The target is a TlpA family protein disulfide reductase from Bacteroidota: MVYWKKIFSSFIILFITVVAAAQPKQGDQASEIALPSAKGDTIKLSSLKGKVVLLDFWASWCGPCRTANKGLAKIYDKFRDKGFEIYSVSFDDNKEDWIKAIKQDKIKWLQVNEPGKWDAKTAVDWDIYALPTTFLIDKDGLLLAMDLEGKALEKALKDLLED

The starting design is a nanobody: AVQLQASGGGFVQPGGSLRLSCAASGFSIALLIMGWFRQAPGKEREFVSAILGFRGITYYADSVKGRFTISRDNSKNTVYLQMNSLRAEDTATYYCAATRPSDTENEERYKYWGQGTQVTVSS

Folding the sequences together gives this model.
């Protein structure tokens, strides 16, 4: 009997379960994030279960992130009343720069902060080594996709929320 | 509903190449695990390859490693199977299949299946 089917099936199952502990993979339960907002209140990522969530990693000093915020603002306006939320984690060390960027970019979605750049605990837990990085999370807290942008993100949201 | 349409099969000599396509509609493949299976006459359906929705993670049956390459193009909502160095034992009907990561209600690994496309490798 050829065992490669069983080995591959076990390998897929094992990689899905093992990778969930160290590196985010599609289908994994999203690891908890619990970080302070600009007002100081702690906001948990898990509190957003029931909504489709875009988890967004950025910083005020990241030029491409600033550009992406403009596109996200339009998508947020379109889907916010359809069960969509954006949970943005800033790695800014300077809170004043973070707050100024939120105002300048006219950000209206959830914002939390963890200083430490690439060494921040959440950056390590979520394997963040470039900005911007995003994850799309379903209503049950499962990871669906990574780094969707523009029309691809909009199509994904229509598929998840308008059917 | 997810709908899948496989194409690109044909007749080819041993050592030849074919590229299969699986066009999806009704849902973004970026949100799906996509796979290829095959069934030769008189045999059970067997796994060939799979690709996850992010990080480009791919899986291959041992019998096709190094010869077949799965890829996806999210802008065309299509998954491909490039088949090189084809052998007579690769002759089968090839099926594309998909599952959603959160689709757990049926206990089936791949819930959605396309119609097959025939690949025949003969001298």
């Amino acid at each position: 009997m050829v065992y490669w089917k069983k080995i591959f099936s076990s390998f897929i199952i094992l990689f899905i379960t093992v990778v969930a502990a160290a590196q985010p993979k599609q289908g994994d339960q999203a690891s908890e994030i619990a970080l302070p907002s600009a007002k100081g209140d702690t906001i948990k990522l898990s509190s957003l279960k029931g909504k489709v969530v875009l988890l967004d990693f950025w910083a005020s000093w990241c030029g491409p992130c600033r550009t992406a915020n403009k596109g996200l603002a339009k998508i947020y306006d379109k889907f916010r009343d359809k069960g969509f939320e954006i949970y943005s984690v800033s790695f800014d060390d300077n809170k004043e720069d973070w707050i100024k960027a939120i105002k300048q970019d006219k950000i209206k979605w959830l914002q939390v902060n963890e200083p430490g750049k690439w060494d921040a605990k959440t950056a390590v837990d979520w394997d963040i080594y470039a900005l911007p990085t995003t994850f799309l999370i379903d209503k049950d807290g499962l990871l669906l996709a990574m780094d969707l942008e523009g029309k691809a993100l909009e199509k994904a949201l229509k598929d998840l929320l308008e059917d | 509903a997810v709908q899948l349409q496989a194409s690109g099969g044909g007749f080819v000599q041993p050592g030849g190449s074919l590229r299969l396509s699986c066009a999806a509609s009704g849902f973004s493949i970026a949100l799906l695990i996509m796979g290829w299976f095959r069934q030769a006459p008189g045999k059970e359906r067997e796994f060939v390859s799979a690709i996850l929705g992010f990080r480009g993670i791919t899986y291959y049956a041992d019998s096709v490693k190094g010869r077949f390459t799965i890829s996806r193009d999210n802008s065309k909502n299509t998954v491909y199977l490039q088949m090189n160095s084809l052998r007579a034992e690769d002759t089968a009907t090839y099926y594309c299949a998909a599952t959603r990561p959160s689709d757990t209600e049926n206990e089936e690994r791949y819930k959605y299946w396309g119609q097959g496309t025939q690949v025949t490798v003969s001298s």

Numbering is sequential along each chain, not by an antibody scheme. All structures and outcomes here are computed, and none has been tested experimentally.

In CDR1, L31 rests against target L144, A156 and L160, while F27 and S28 meet target D159. In CDR2, F54 lies between the target's P24–Q26 loop and L143–M146, the G53 backbone hydrogen-bonds to target Q26, and R55 forms a salt bridge with target D127. In CDR3, P101 touches target Q26 and L144.

## Mutant 1: position 101

P to H at position 101 appears beneficial to predicted binding. Histidine leaves target Q26 and L144 for L142, and the binder's F54 and S102 gain backbone hydrogen bonds to target Q26 and G27, respectively. Removing the rigid proline may let the backbone settle against this loop. This mutant becomes the working design.

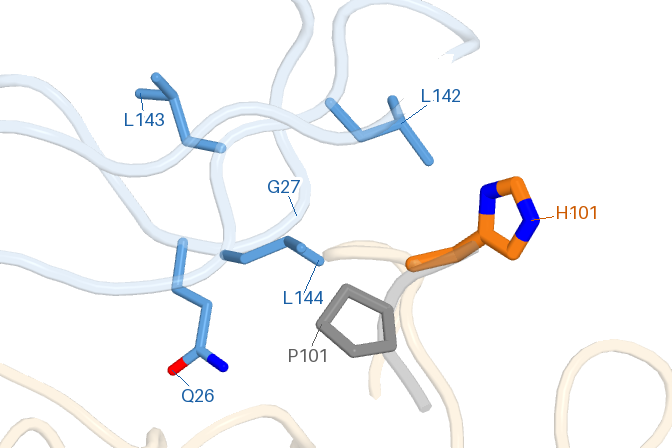
P to H at position 101, with the old side chain gray, the new one orange, and target residues including Q26, G27 and L142 blue. Here and below, any dashes link polar atoms that lie close in one sampled model; the text follows the consensus of the predictions, so the two can differ.

## Mutant 2: positions 55 and 102

Basically, R to G at position 55 with S to G at position 102 pushes predicted binding upward. Position 55 loses target D127 and M146, while position 102 loses target D28 but keeps its backbone bond to G27. Binder L31 gains a backbone hydrogen bond to target Q26, which may offset these losses. Neither substitution can be credited alone, and both carry forward.

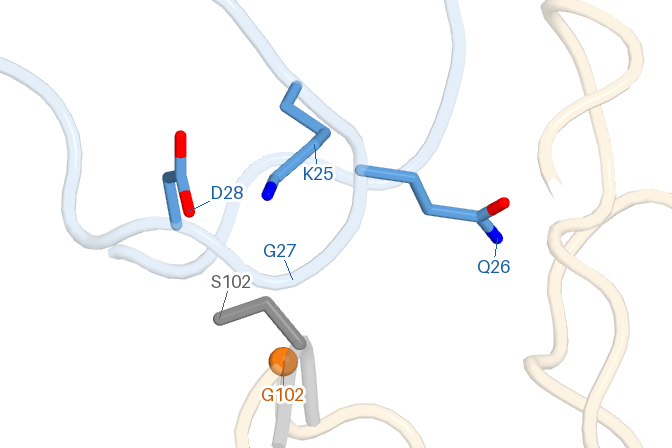
S to G at position 102, beside target G27 and D28.

## Mutant 3: positions 28 and 55

The expected effect of S to T at position 28 with G to R at position 55 is that binding gets much weaker. S28 had a backbone bond to target D159, and G55 had no stable partner. The mutant cannot be placed reliably, so contacts do not explain the loss. The working design stands.

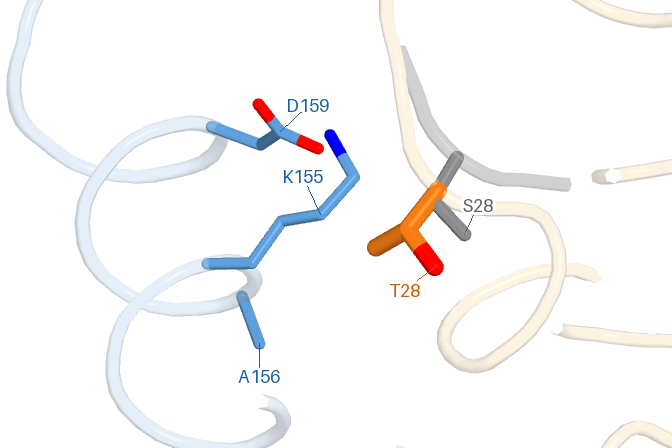
S to T at position 28, near target K155, A156 and D159.

## Mutant 4: positions 52 and 102

The effect of L to N at position 52 with G to Q at position 102 on modelled binding is strongly negative. No dependable pose emerges. Polar asparagine may lose leucine's packing against target K25 and Q26, or glutamine may crowd the backbone bond to target G27. Neither is kept.

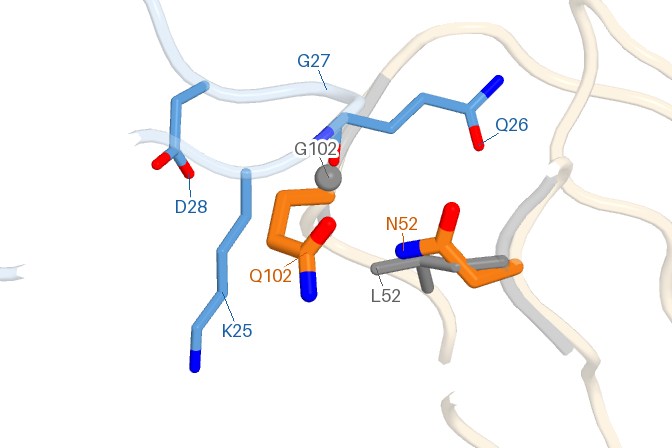
L to N at position 52 and G to Q at position 102, with target K25–D28.

## Mutant 5: positions 33 and 102

I to F at position 33 with G to T at position 102 appears highly detrimental to predicted binding. The binder's placement becomes uncertain. I33 touched target Q26 and G102 bonded to target G27, so both substitutions add bulk beside one loop, and either could obstruct it. Both are dropped.

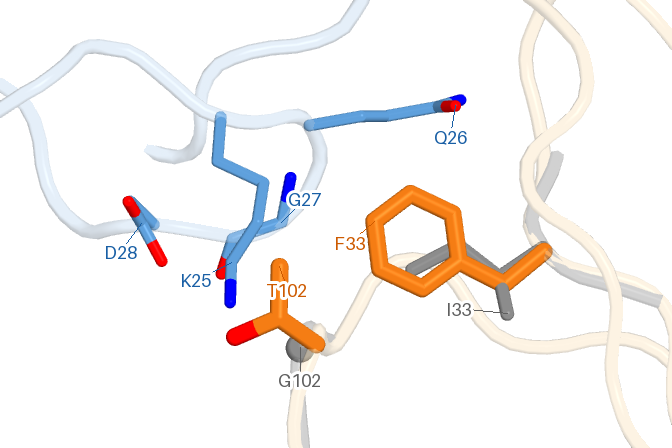
I to F at position 33 and G to T at position 102, overlaid on the earlier pose beside target Q26 and G27.

## Mutant 6: positions 28, 29 and 101

Together, S to T at position 28, I to F at position 29 and H to R at position 101 push computed binding upward. T28 keeps the backbone bond to target D159, adds another hydrogen bond to it and touches target A156, as suits a side chain bearing both hydroxyl and methyl groups. Position 29 makes no lasting contact either way. R101 retains target L142 and pairs with target D140, while binder R100 switches its salt bridge from target D138 to D163. All three substitutions enter the working design, their separate contributions unresolved.

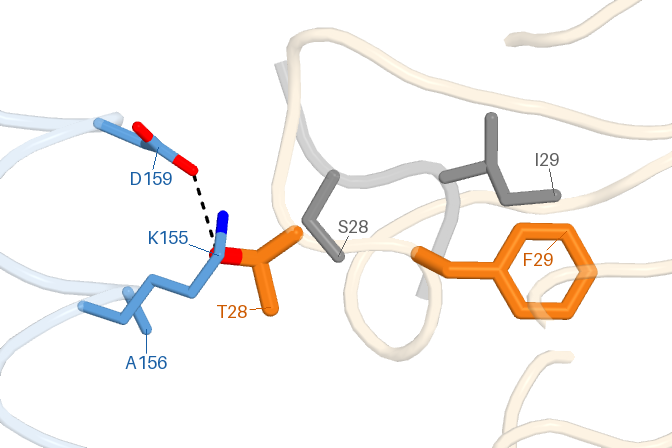
S to T at position 28 and I to F at position 29, near target A156 and D159.

## Mutant 7: positions 101 and 102

With R to H at position 101 and G to S at position 102, binding is expected to get neither stronger nor weaker. The salt bridge to target D140 goes, but serine adds hydrogen bonds to target G27 and D28, and binder R100 regains target D138. These exchanges may balance. The working design is unchanged.

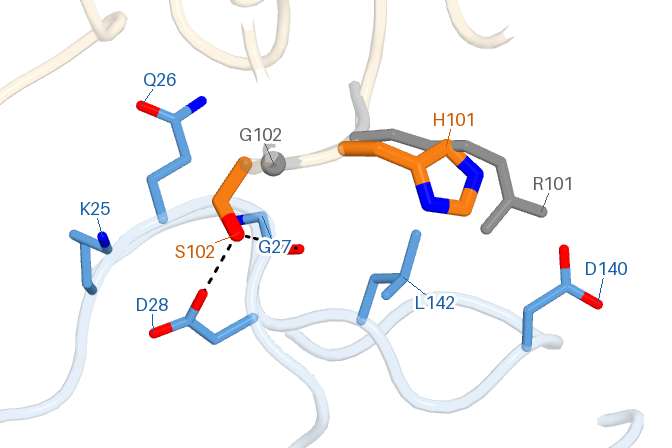
R to H at position 101 and G to S at position 102, with target G27, D28, D140 and L142.

## Mutant 8: position 101

The effect of R to H at position 101 alone on predicted binding is neutral. Histidine keeps target L142 and loses D140, while binder R100 pairs with target D138 and binder F54 bonds to target Q26. Arginine's salt bridge thus seems dispensable, though R101 stays in the working design.

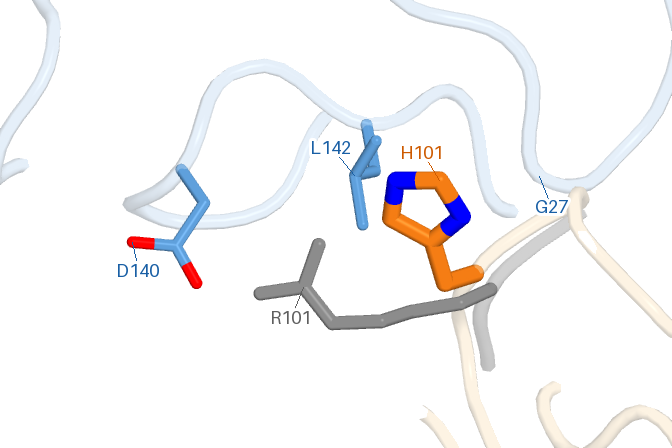
R to H at position 101, beside target D140 and L142.

## Mutant 9: position 102

G to S at position 102 appears inconsequential for modelled binding. Serine preserves the backbone bond to target G27 and adds hydrogen bonds to target G27 and D28. These may only repay the cost of taking its hydroxyl out of water. Glycine is retained.

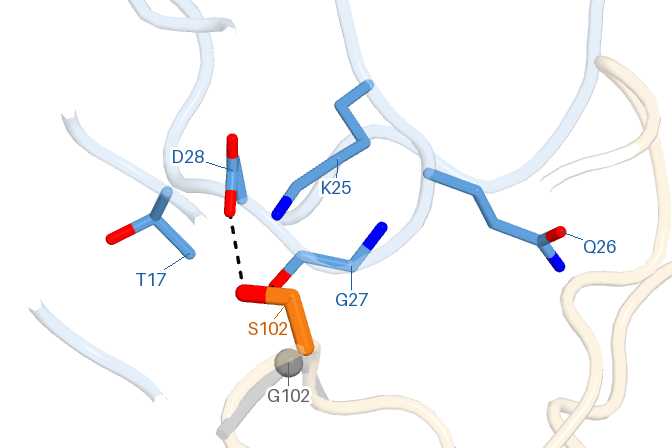
G to S at position 102 near target G27 and D28, with the old binder overlaid on the new pose.

## Mutant 10: positions 55, 101, 104 and 112

Combining G to R at position 55, R to H at position 101, T to V at position 104 and Y to H at position 112 pushes predicted binding upward. R55 now lies against target Q23 and hydrogen-bonds to the target's P24 backbone. H101 brings the same main exchanges as in mutant 8, and positions 104 and 112 have no stable contacts before or after. R55 is a plausible contributor, but it is not isolated here and was part of the loss in mutant 3. All four carry forward.

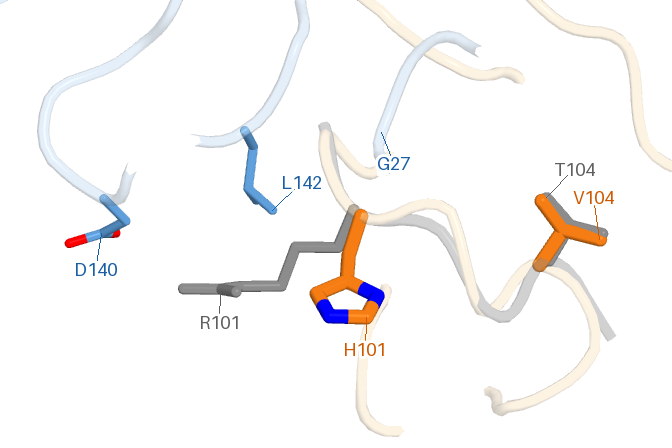
R to H at position 101 and T to V at position 104, with target G27, D140 and L142.

## Mutant 11: positions 27, 52 and 54

The expected effect of F to R at position 27, L to I at position 52 and F to R at position 54 is that binding gets far weaker. The binder sits differently: position 27 leaves target D159, position 52 trades target Q26 for L144, and position 54 loses target Q26, A145 and M146. Charged arginines probably replace the aromatic packing poorly, although no single substitution can be blamed. None is kept.

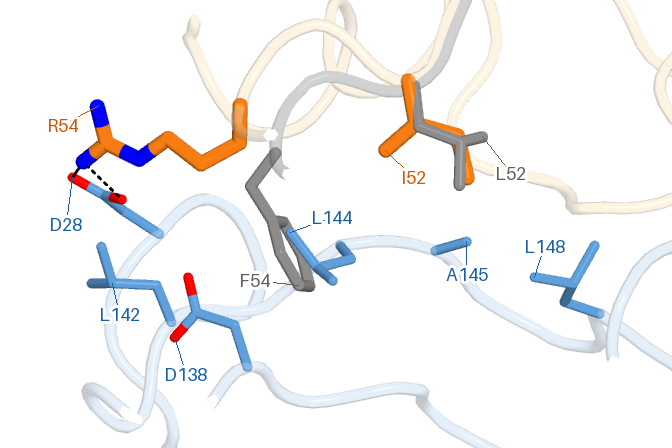
F to R at position 54 and L to I at position 52 near target L142 and L144, with the old binder overlaid on the new pose.

## Mutant 12: position 101

The effect of H to P at position 101 on computed binding is negative. Proline contacts target Q26, G27 and L144 instead of L142. Binder A30 and F54 lose their backbone bonds to target Q26, and binder R100 loses target D138. As in mutant 1, proline seems to hinder bonding around it, so histidine stays.

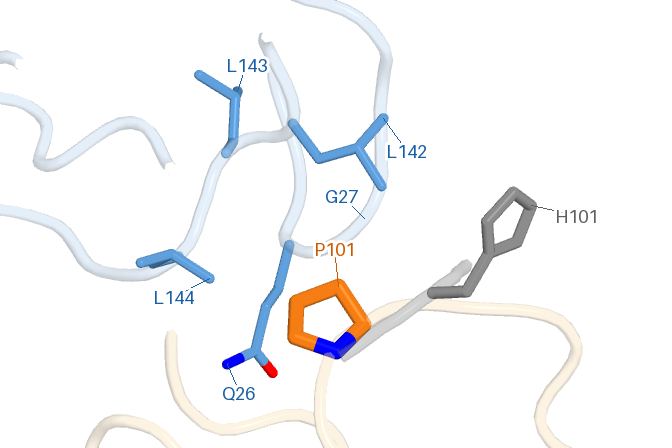
H to P at position 101, among target Q26, G27, L142 and L144.

## Mutant 13: position 31

L to N at position 31 appears severely detrimental to predicted binding. Leucine covered target L144, A156 and L160, whereas asparagine meets target K25 and the Q26 backbone in an altered pose. A polar amide presumably cannot anchor the binder on that hydrophobic patch between strand and helix. Leucine is retained.

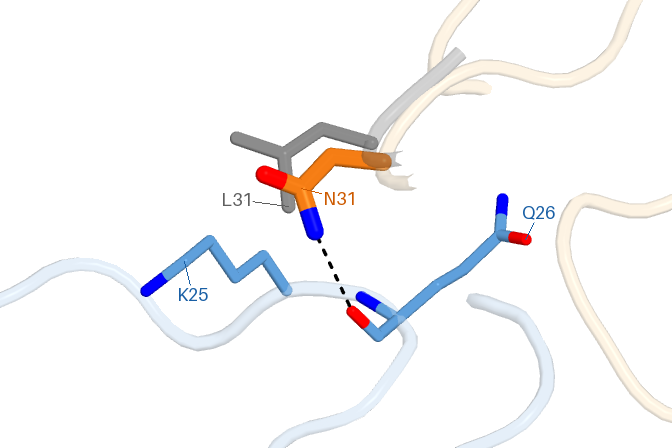
L to N at position 31 near target K25 and Q26, with the old binder overlaid on the new pose.

## Mutant 14: position 102

Basically, G to L at position 102 pushes modelled binding sharply downward. Leucine touches target K25 and G27, but the backbone bond to G27 disappears, as do those from binder A30 and F54 to target Q26 and the salt bridge to target D138. Since serine is tolerated, bulk is the likely problem, consistent with mutants 4 and 5. Glycine stays.

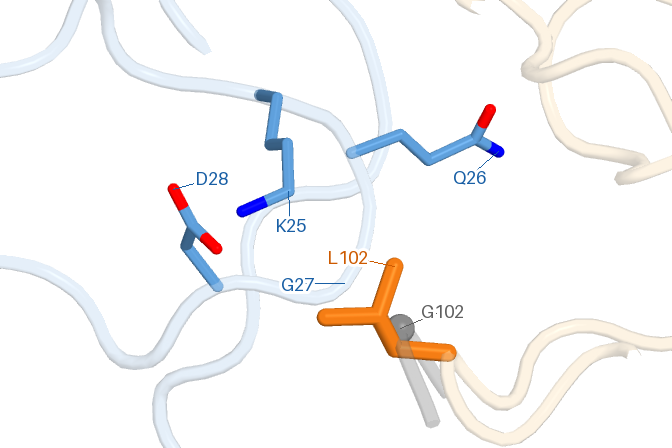
G to L at position 102, beside target K25–D28.

## Mutant 15: positions 31, 33, 52 and 102

With L to R at position 31, I to R at position 33, L to I at position 52 and G to L at position 102, binding is expected to get much weaker. No reliable complex is found. The original residues all contacted target Q26 or G27. Leucine at 102 is unfavorable by itself, and a charge facing the target's hydrophobic patch may add to the damage. The working design stands.

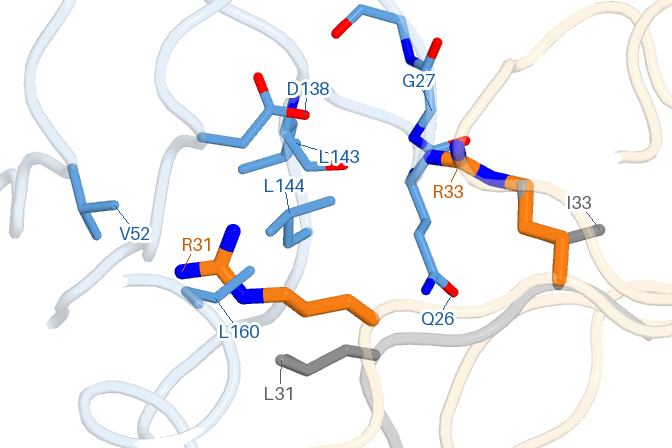
L to R at position 31 and I to R at position 33, overlaid on the earlier pose near target Q26, L144 and L160.

## Mutant 16: position 32

The effect of L to P at position 32 on predicted binding is strongly negative. L32 only grazes target Q26, so lost contact hardly explains why the mutant has no trustworthy pose. Proline restricts the backbone and lacks an amide hydrogen, and it may misalign the binder's neighboring L31 and I33. It is not adopted.

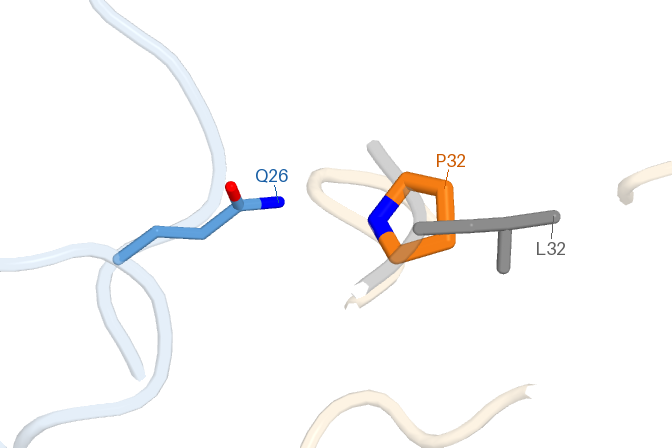
L to P at position 32, overlaid on the earlier pose beside target Q26.

## The final design

Mutant 10 is the best overall, with predicted binding far better than the start and a confidently modelled interface: AVQLQASGGGFVQPGGSLRLSCAASGFTFALLIMGWFRQAPGKEREFVSAILGFRGITYYADSVKGRFTISRDNSKNTVYLQMNSLRAEDTATYYCAATRHGDVENEERYKHWGQGTQVTVSS

It differs from the start by carrying T28, F29, H101, G102, V104 and H112.

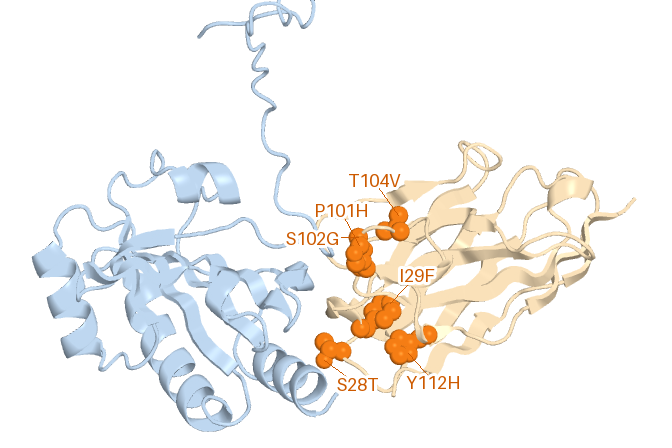
The final complex, with the target pale blue, the binder pale orange and side chains that differ from the start as orange spheres.

The predictions favor a binder that covers the target's hydrophobic surface around L144 while bonding its own backbone to target Q26 and G27. On the binder, this means leucine at 31, glycine or serine at 102, and histidine or arginine at 101 against target L142. Support is less direct for aromatic F27 and F54, aliphatic I33 and L52, T28 against target D159, and R55 against target P24, because these change only in combination. The predictions disfavor a polar residue at 31, bulk at 102 and proline at 32 or 101, and they suggest caution in replacing the interface phenylalanines with charged residues.